Target, Organiser of macrodomain of Terminus of chromosome from Nitrosomonas: MTNHTYVIRQQDRNAAISFIDNQLNQNHAWLNETESQRAIAGQEYLQARTDPASFNAWCQKWLNESQWAEIKQAICIAKDRQETRLRYAAEPHKTISVTHRAWKILSEIALQEQLTLSEVIVNRLSGNDATACPPAKSRYNLTS

Starting nanobody, numbered sequentially along the chain: EVQLVESGGGLVQAGGSLRLSCVASGITIKNNVMAWYRQPPGNERDWVATILGGVTAYADSVKGRFTVSRDNAKNTLYLQMNSLEPEDTATYYCWDEKYDIWGQGTLVTVSS

Modelled complex:
Amino acid sequence: MTNHTYVIRQQDRNAAISFIDNQLNQNHAWLNETESQRAIAGQEYLQARTDPASFNAWCQKWLNESQWAEIKQAICIAKDRQETRLRYAAEPHKTISVTHRAWKILSEIALQEQLTLSEVIVNRLSGNDATACPPAKSRYNLTS
Amino acid sequence: EVQLVESGGGLVQAGGSLRLSCVASGITIKNNVMAWYRQPPGNERDWVATILGGVTAYADSVKGRFTVSRDNAKNTLYLQMNSLEPEDTATYYCWDEKYDIWGQGTLVTVSS
């Protein structure tokens, strides 16, 4: 692990940024630094996130191995989701009627997870959500 | 139907304070990257401040004098501007990164 530095490719940068943005919105302690260091890292992030070289430098400076694993998993999941959307776009569509309450629940999940309603249904109900991505971190890293 | 509307600009003496507001309609700004920019007369639009959740960042020229904040209940972004200088004279714009939309701007004029 020493001297190994992952470089986030251009095509993966949006997924990485979306993941980090979401963590900072929901879990200020995600950076795992003291309060003062967390504030500095966050301020630097907001300036770095718009420039590819600066973004990678920020990640290499501030992130530990656990956070790198989370980002790599997020990138992998985003790629798998994109492939799945392309495959499902070719499939026949079916219409179902649901109650307003059911629709509201699905819509809220879809908004929070940036998914379509169909994706929410498939992701939550299929049970076969294993991917070729690197092994997922414990539920602590994905559900907290 | 999605729009940002800035207000709170005006004429103020150097050393004074103003609070700008940016009210969002048709979207929820709670989780978005939001920013303030300013355009001095005859110049390009310059970045002022950015907010994401509880994290903020500022241009060096405004650090310590300006504070960006967000009121999620009012769906409103604020810019508190203190110790104003004539060089702060500009039209101030708010921007939502997710939707890539801008407000119409609000003019701030700081007299000496």
């Amino acid at each position: 692990m020493t001297n190994h530095t992952y470089v986030i490719r251009q095509q993966d940068r949006n997924a990485a940024i979306s993941f980090i943005d979401n963590q900072l919105n929901q879990n200020h302690a995600w950076l795992n630094e003291t309060e003062s260091q967390r504030a500095i890292a966050g301020q630097e992030y907001l300036q770095a996130r718009t420039d590819p070289a600066s973004f990678n430098a920020w990640c290499q400076k501030w992130l530990n191995e656990s956070q790198w694993a989370e980002i790599k998993q997020a990138i992998c999941i985003a790629k798998d989701r994109q492939e799945t959307r392309l495959r499902y776009a070719a499939e026949p569509h079916k219409t179902i009627s649901v109650t307003h309450r059911a629709w509201k629940i699905l819509s809220e999940i879809a908004l929070q997870e940036q998914l379509t309603l169909s994706e929410v249904i498939v992701n939550r109900l299929s049970g076969n959500d294993a991917t070729a991505c690197p092994p997922a971190k414990s539920r602590y890293n994905l559900t907290s | 139907e999605v729009q940002l509307v800035e207000s709170g600009g005006g004429l103020v003496q150097a050393g004074g304070s103003l609070r700008l507001s940016c009210v969002a309609s048709g979207i929820t700004i709670k989780n978005n990257v939001m920013a303030w920019y300013r355009q001095p007369p005859g110049n390009e639009r310059d970045w002022v401040a950015t907010i994401l959740g509880g994290v903020t960042a500022y241009a060096d020229s405004v650090k310590g004098r300006f504070t960006v904040s967000r009121d999620n209940a009012k769906n409103t972004l604020y810019l508190q501007m203190n110790s104003l200088e004539p060089e702060d004279t500009a039209t101030y714009y708010c921007w939502d990164e997710k939707y890539d939309i801008w407000g119409q701007g609000t003019l701030v004029t700081v007299s000496s």

All effects on binding are estimated from computed structures, and neither has been checked by experiment.

## Design 1

Is the binder swap G53S predicted to strengthen or weaken binding?

Prediction: It weakens it greatly, so the starting nanobody remains the current lead. In the binder's CDR2 loop, the G53 backbone hydrogen-bonds to target N25. With serine there, no reliable binding pose emerges, leaving the cause unclear.

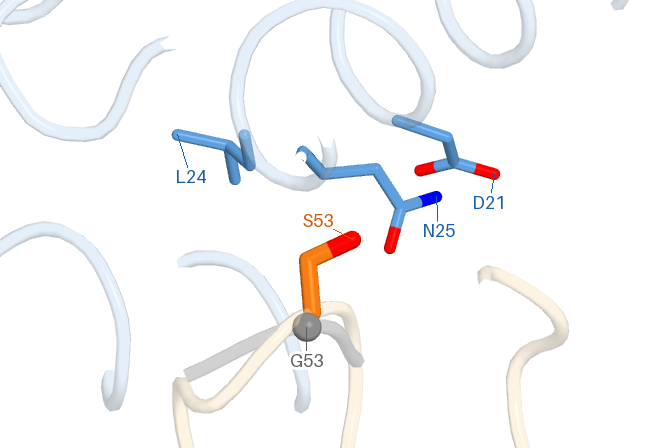
G53S is overlaid on the earlier pose, with the old residue gray, the new one orange and target D21, L24 and N25 blue. In every panel, a dashed line is a polar contact in that particular model; a bond that most other predictions lack is treated as absent in the text.

## Design 2

Rate V33I/G53V: helps, hurts, or neutral?

Prediction: Hurts badly. Binder V33, in CDR1, only grazes target D21 and R49, while G53 bonds to target N25. The variant cannot be placed with confidence. Branched valine may strain a loop shape that glycine allows, but either swap could be responsible.

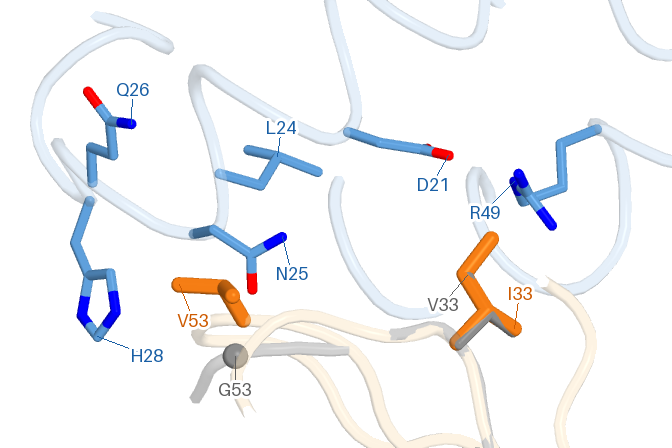
V33I/G53V is overlaid on the earlier pose near target D21, N25, H28 and R49.

## Design 3

If the current lead acquires I51F/Y58M, which direction would binding move?

Prediction: Downward, most likely. In CDR2, I51 has no lasting target contact and Y58 just brushes target Q47. The new pose is uncertain, and these sparse contacts do not explain the loss.

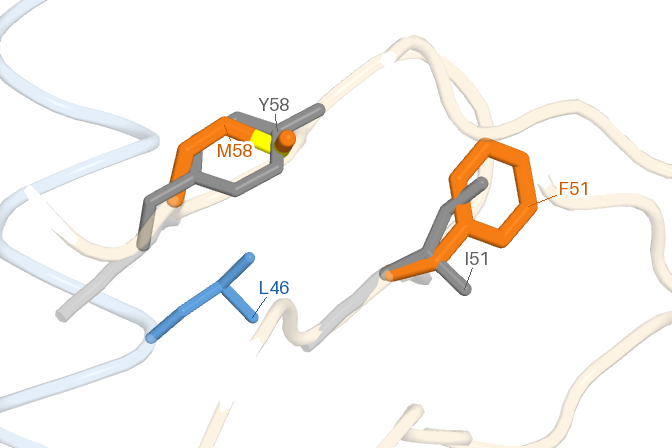
I51F/Y58M is shown with target L46.

## Design 4

Is V55I predicted to strengthen or weaken binding?

Prediction: Neither; it stays about the same, and the swap is not kept. CDR2 residue V55 rests against target G42 and L46, and the larger isoleucine also reaches target L24. However, binder L52 loses its own contact with L24, which may cancel the gain. Binder N31 still hydrogen-bonds to target N25, though no longer through its backbone.

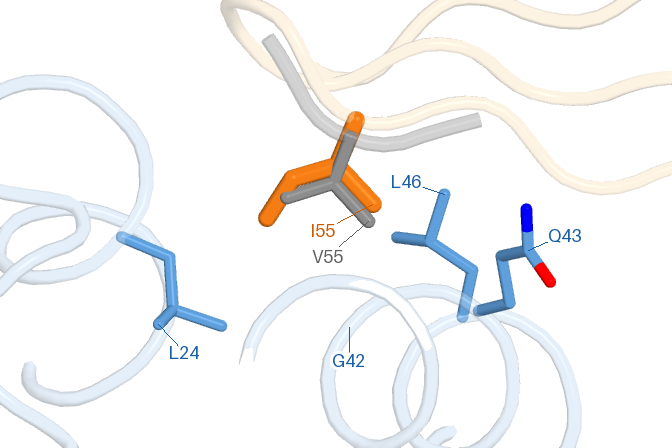
V55I is shown with target L24, G42, Q43 and L46.

## Design 5

Rate G53F/V55P: helps, hurts, or neutral?

Prediction: Hurts severely. G53 and V55 engage target N25, G42 and L46, whereas the variant finds no convincing pose. A bulky ring and a rigid proline so close together may distort CDR2.

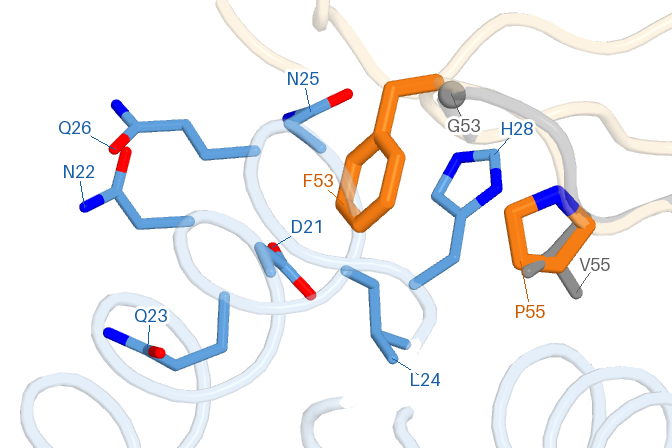
G53F/V55P is overlaid on the earlier pose near target D21, L24, N25 and H28.

## Design 6

If the current lead acquires G53S/V55F, which way would binding move?

Prediction: Upward, most likely, and this becomes the current lead. S53 gives up glycine's backbone bond to target N25, instead lying against it and hydrogen-bonding to target H28. F55 retains valine's contacts with target G42 and L46 and adds L24, H28 and L31. Binder A57 also gains target Q47.

Since G53S alone fares poorly, V55F makes the difference when serine is present. Its broad ring plausibly covers this largely nonpolar patch and steadies the loop for serine's hydrogen bond.

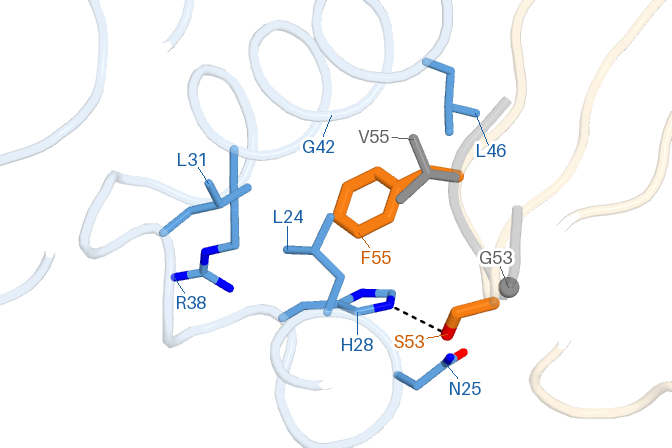
G53S/V55F is shown with target L24, N25, H28, L31, R38, G42 and L46.

## Design 7

Is Y99N predicted to strengthen or weaken binding?

Prediction: It strengthens it, and the swap joins the current lead. Y99, in CDR3, leans on target L111, outside the main site, while the smaller, polar asparagine has no persistent partner. The contacts do not explain why giving this up helps.

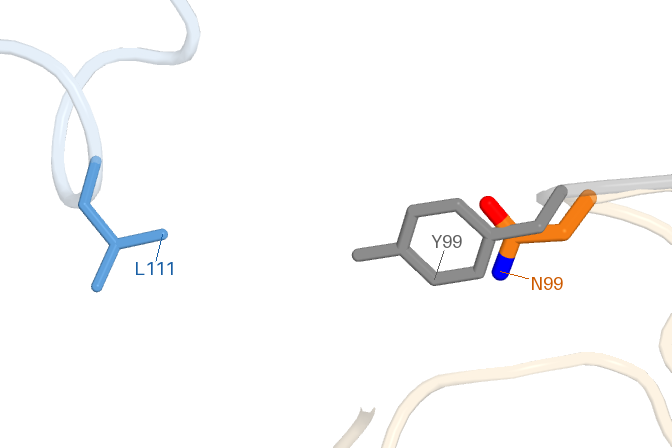
Y99N is shown with target L111.

## Design 8

Rate N31S/G54I: helps, hurts, or neutral?

Prediction: Helps, and both swaps enter the current lead. In CDR1, S31 loses asparagine's packing against target N25 but keeps the backbone hydrogen bond. In CDR2, I54 presses against target H28, which glycine hardly reaches. Binder S53 gains a hydrogen bond to the target's L24 backbone, and binder A57 meets target Q43. Covering the histidine ring may seat the loop better, though neither swap is tested alone.

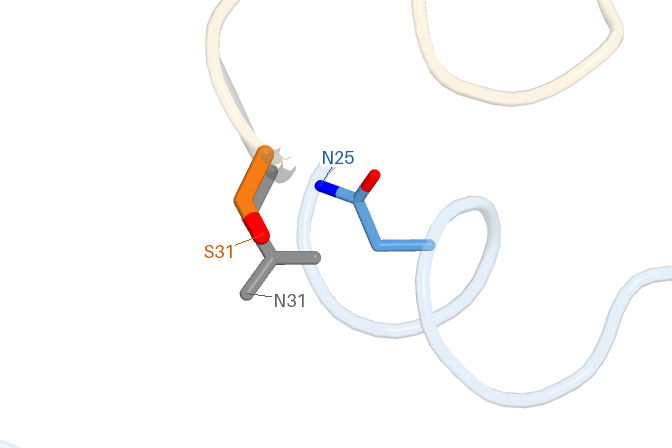
N31S is shown with target N25.

## Design 9

If the current lead acquires S53L, where would binding go?

Prediction: Sharply downward, most likely. S53 lies against target N25 and hydrogen-bonds to target H28 and the L24 backbone. Leucine yields no dependable pose, perhaps because it adds bulk while removing the hydroxyl suited to these polar partners.

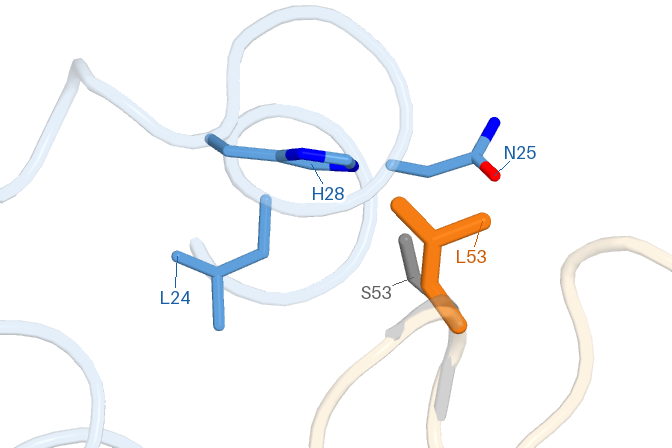
S53L is shown with target L24, N25 and H28.

## Design 10

Is V33I/S53T predicted to strengthen or weaken binding?

Prediction: It weakens it greatly. V33 only skims target D21 and R49, while S53 bonds to target L24 and H28; the variant's placement is uncertain. Threonine keeps a hydroxyl, but its extra methyl may crowd the site. V33I could also contribute.

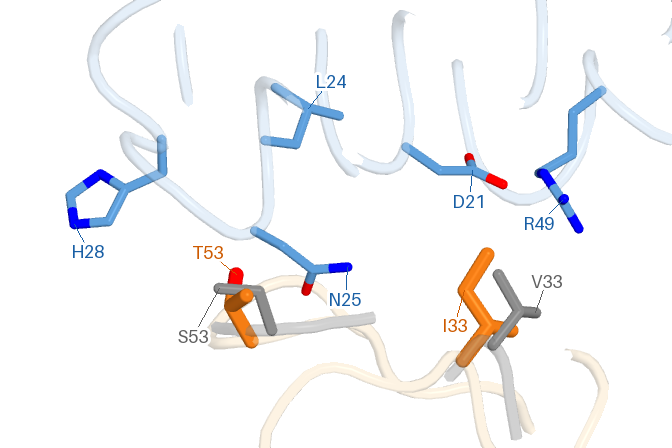
V33I/S53T is shown with target D21, L24, N25, H28 and R49.

## Design 11

Rate F55D/E97Q: helps, hurts, or neutral?

Prediction: Hurts badly. In the current lead, F55 covers target L24, H28, R38 and G42. CDR3 residue E97 forms a salt bridge with target R49, close to the like-charged target D21. The variant has no reliable pose. Aspartate probably cannot replace the ring's packing, and neutral glutamine gives up the salt bridge along with any repulsion, so both may matter.

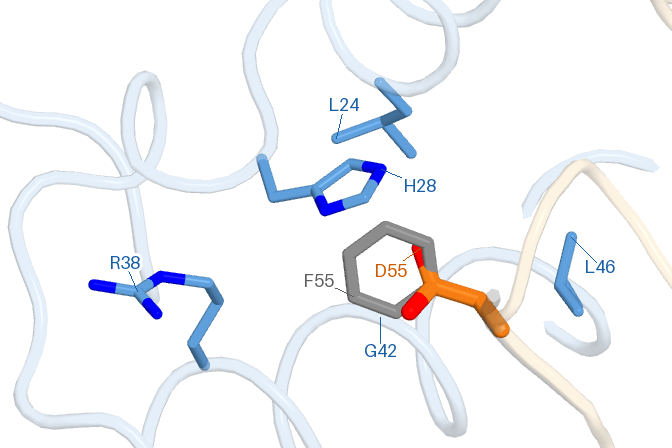
F55D is overlaid on the earlier pose near target L24, H28, R38, G42 and L46.

## Design 12

If the current lead acquires S53Y, which direction would binding move?

Prediction: Downward, most likely. Tyrosine sits against target N25 and H28 but lacks serine's hydrogen bonds to H28 and the L24 backbone. Binder A57 also loses target Q43. Extra surface seems a poor substitute for those bonds.

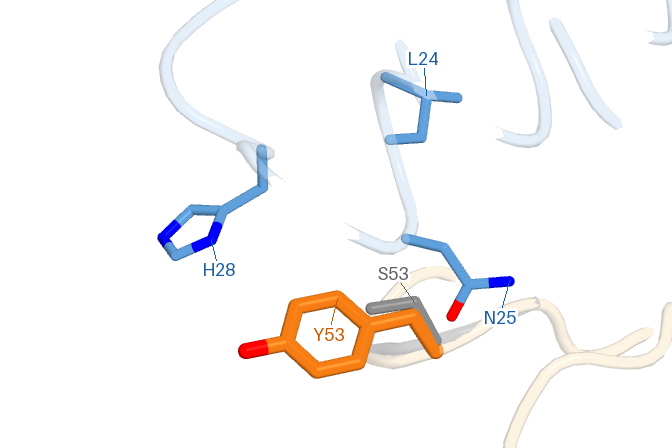
S53Y is shown with target L24, N25 and H28.

## Design 13

Is L52N/I54L predicted to strengthen or weaken binding?

Prediction: It weakens it severely. In CDR2, L52 nestles among target D21, L24 and L46, and I54 covers target H28. No trustworthy pose remains after the swaps. Polar asparagine probably suits the target's leucines poorly, although the altered branching at binder position 54 may also count.

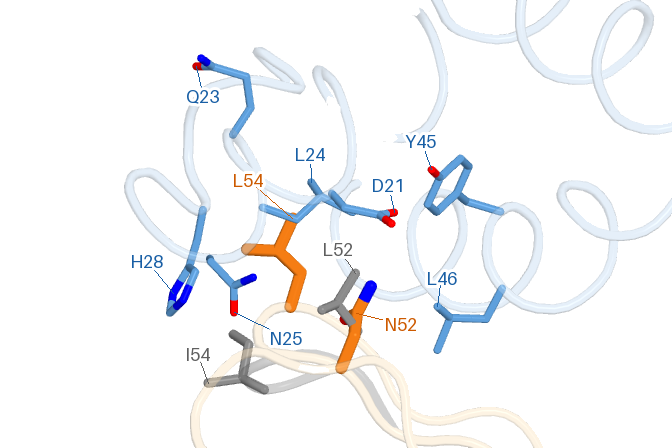
L52N/I54L is overlaid on the earlier pose near target D21, L24, H28 and L46.

## Design 14

Rate I51P/F55V: helps, hurts, or neutral?

Prediction: Hurts greatly. I51 only grazes target L46, while F55 spans target L24, H28, R38 and G42. The variant cannot be placed reliably. Valine restores the S53 and V55 pairing that fares badly in design 1, and proline may further disturb the CDR2 backbone.

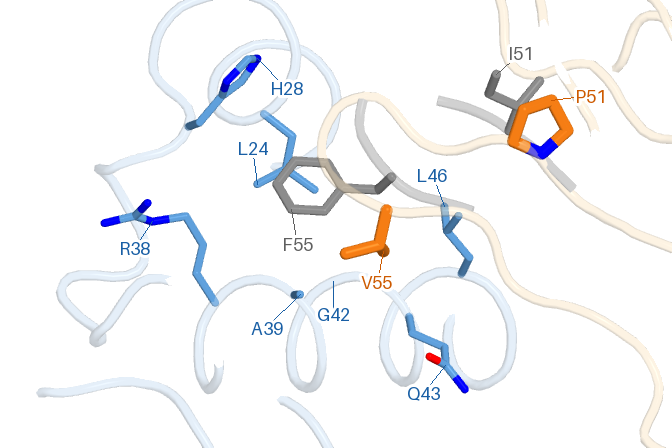
I51P/F55V is overlaid on the earlier pose near target L24, H28, R38, G42 and L46.

## Design 15

If the current lead acquires I54P, which way would binding move?

Prediction: Far downward, most likely. Proline still meets target H28, but binder S53 loses its bond to the target's L24 backbone and its packing against N25. Binder S31 trades its backbone bond to N25 for another hydrogen bond to that residue. New contacts from binder V33 to target R49 and binder F55 to target L46 do not compensate. Proline's constrained backbone may pull its neighbor out of position.

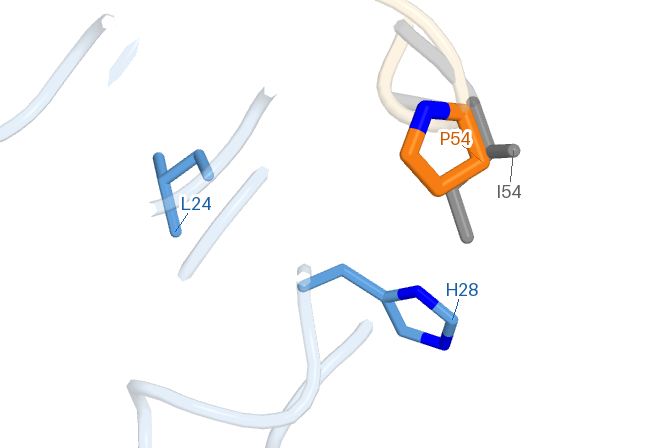
I54P is shown with target L24 and H28.

## Design 16

Is V33I/T56S predicted to strengthen or weaken binding?

Prediction: It weakens it. I33 rests against target R49, which valine only brushes, while CDR2 position 56 grazes target Q43 and L46 both before and after. The contacts offer no clear reason for the loss, and neither swap is isolated.

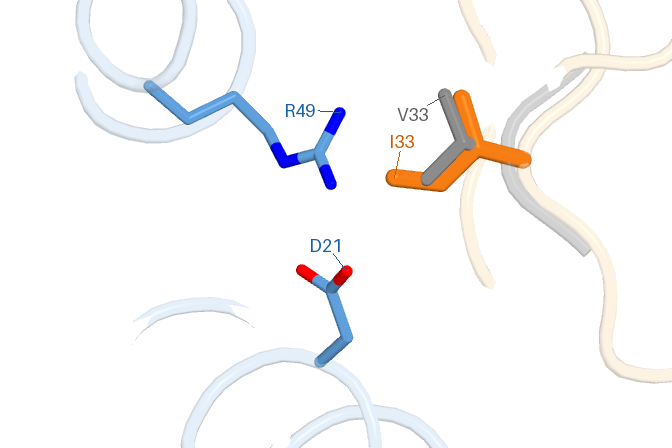
V33I is shown with target D21 and R49.

## What this target wants

The best design is design 8, which carries N31S/G53S/G54I/V55F/Y99N. It is predicted to bind far better than the start, with moderate confidence in the modeled interface.

Final sequence: EVQLVESGGGLVQAGGSLRLSCVASGITIKSNVMAWYRQPPGNERDWVATILSIFTAYADSVKGRFTVSRDNAKNTLYLQMNSLEPEDTATYYCWDEKNDIWGQGTLVTVSS

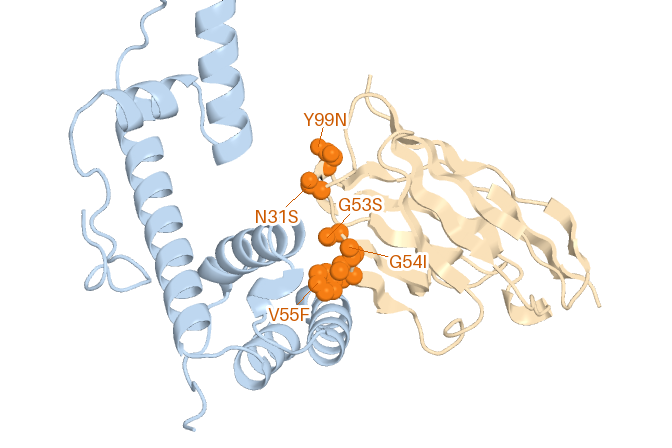
The final complex shows the target in pale blue and the binder in pale orange, with side chains that differ from the start as orange spheres.

The predictions favor a CDR2 that lays hydrophobic side chains against the target's helices, around one small polar residue. Binder L52 meets target D21, L24 and L46, binder I54 covers target H28, and the binder's aromatic F55 spans target L24, H28, R38 and G42. Among them, binder S53 hydrogen-bonds to target H28 and the L24 backbone, but this serine is favored only in designs that also carry F55.

Around that core, the favored binder keeps a backbone bond from S31 to target N25, a salt bridge from acidic E97 to target R49, and asparagine rather than tyrosine at 99. Its W47, T50 and A57, never varied here, together pack against target Q43, L46 and Q47.

The predictions argue against larger replacements for binder S53 and against proline at 54. They also disfavor a polar residue at 52, a small or charged replacement for F55, and isoleucine at 33, though these warnings rest on combined swaps and are less certain.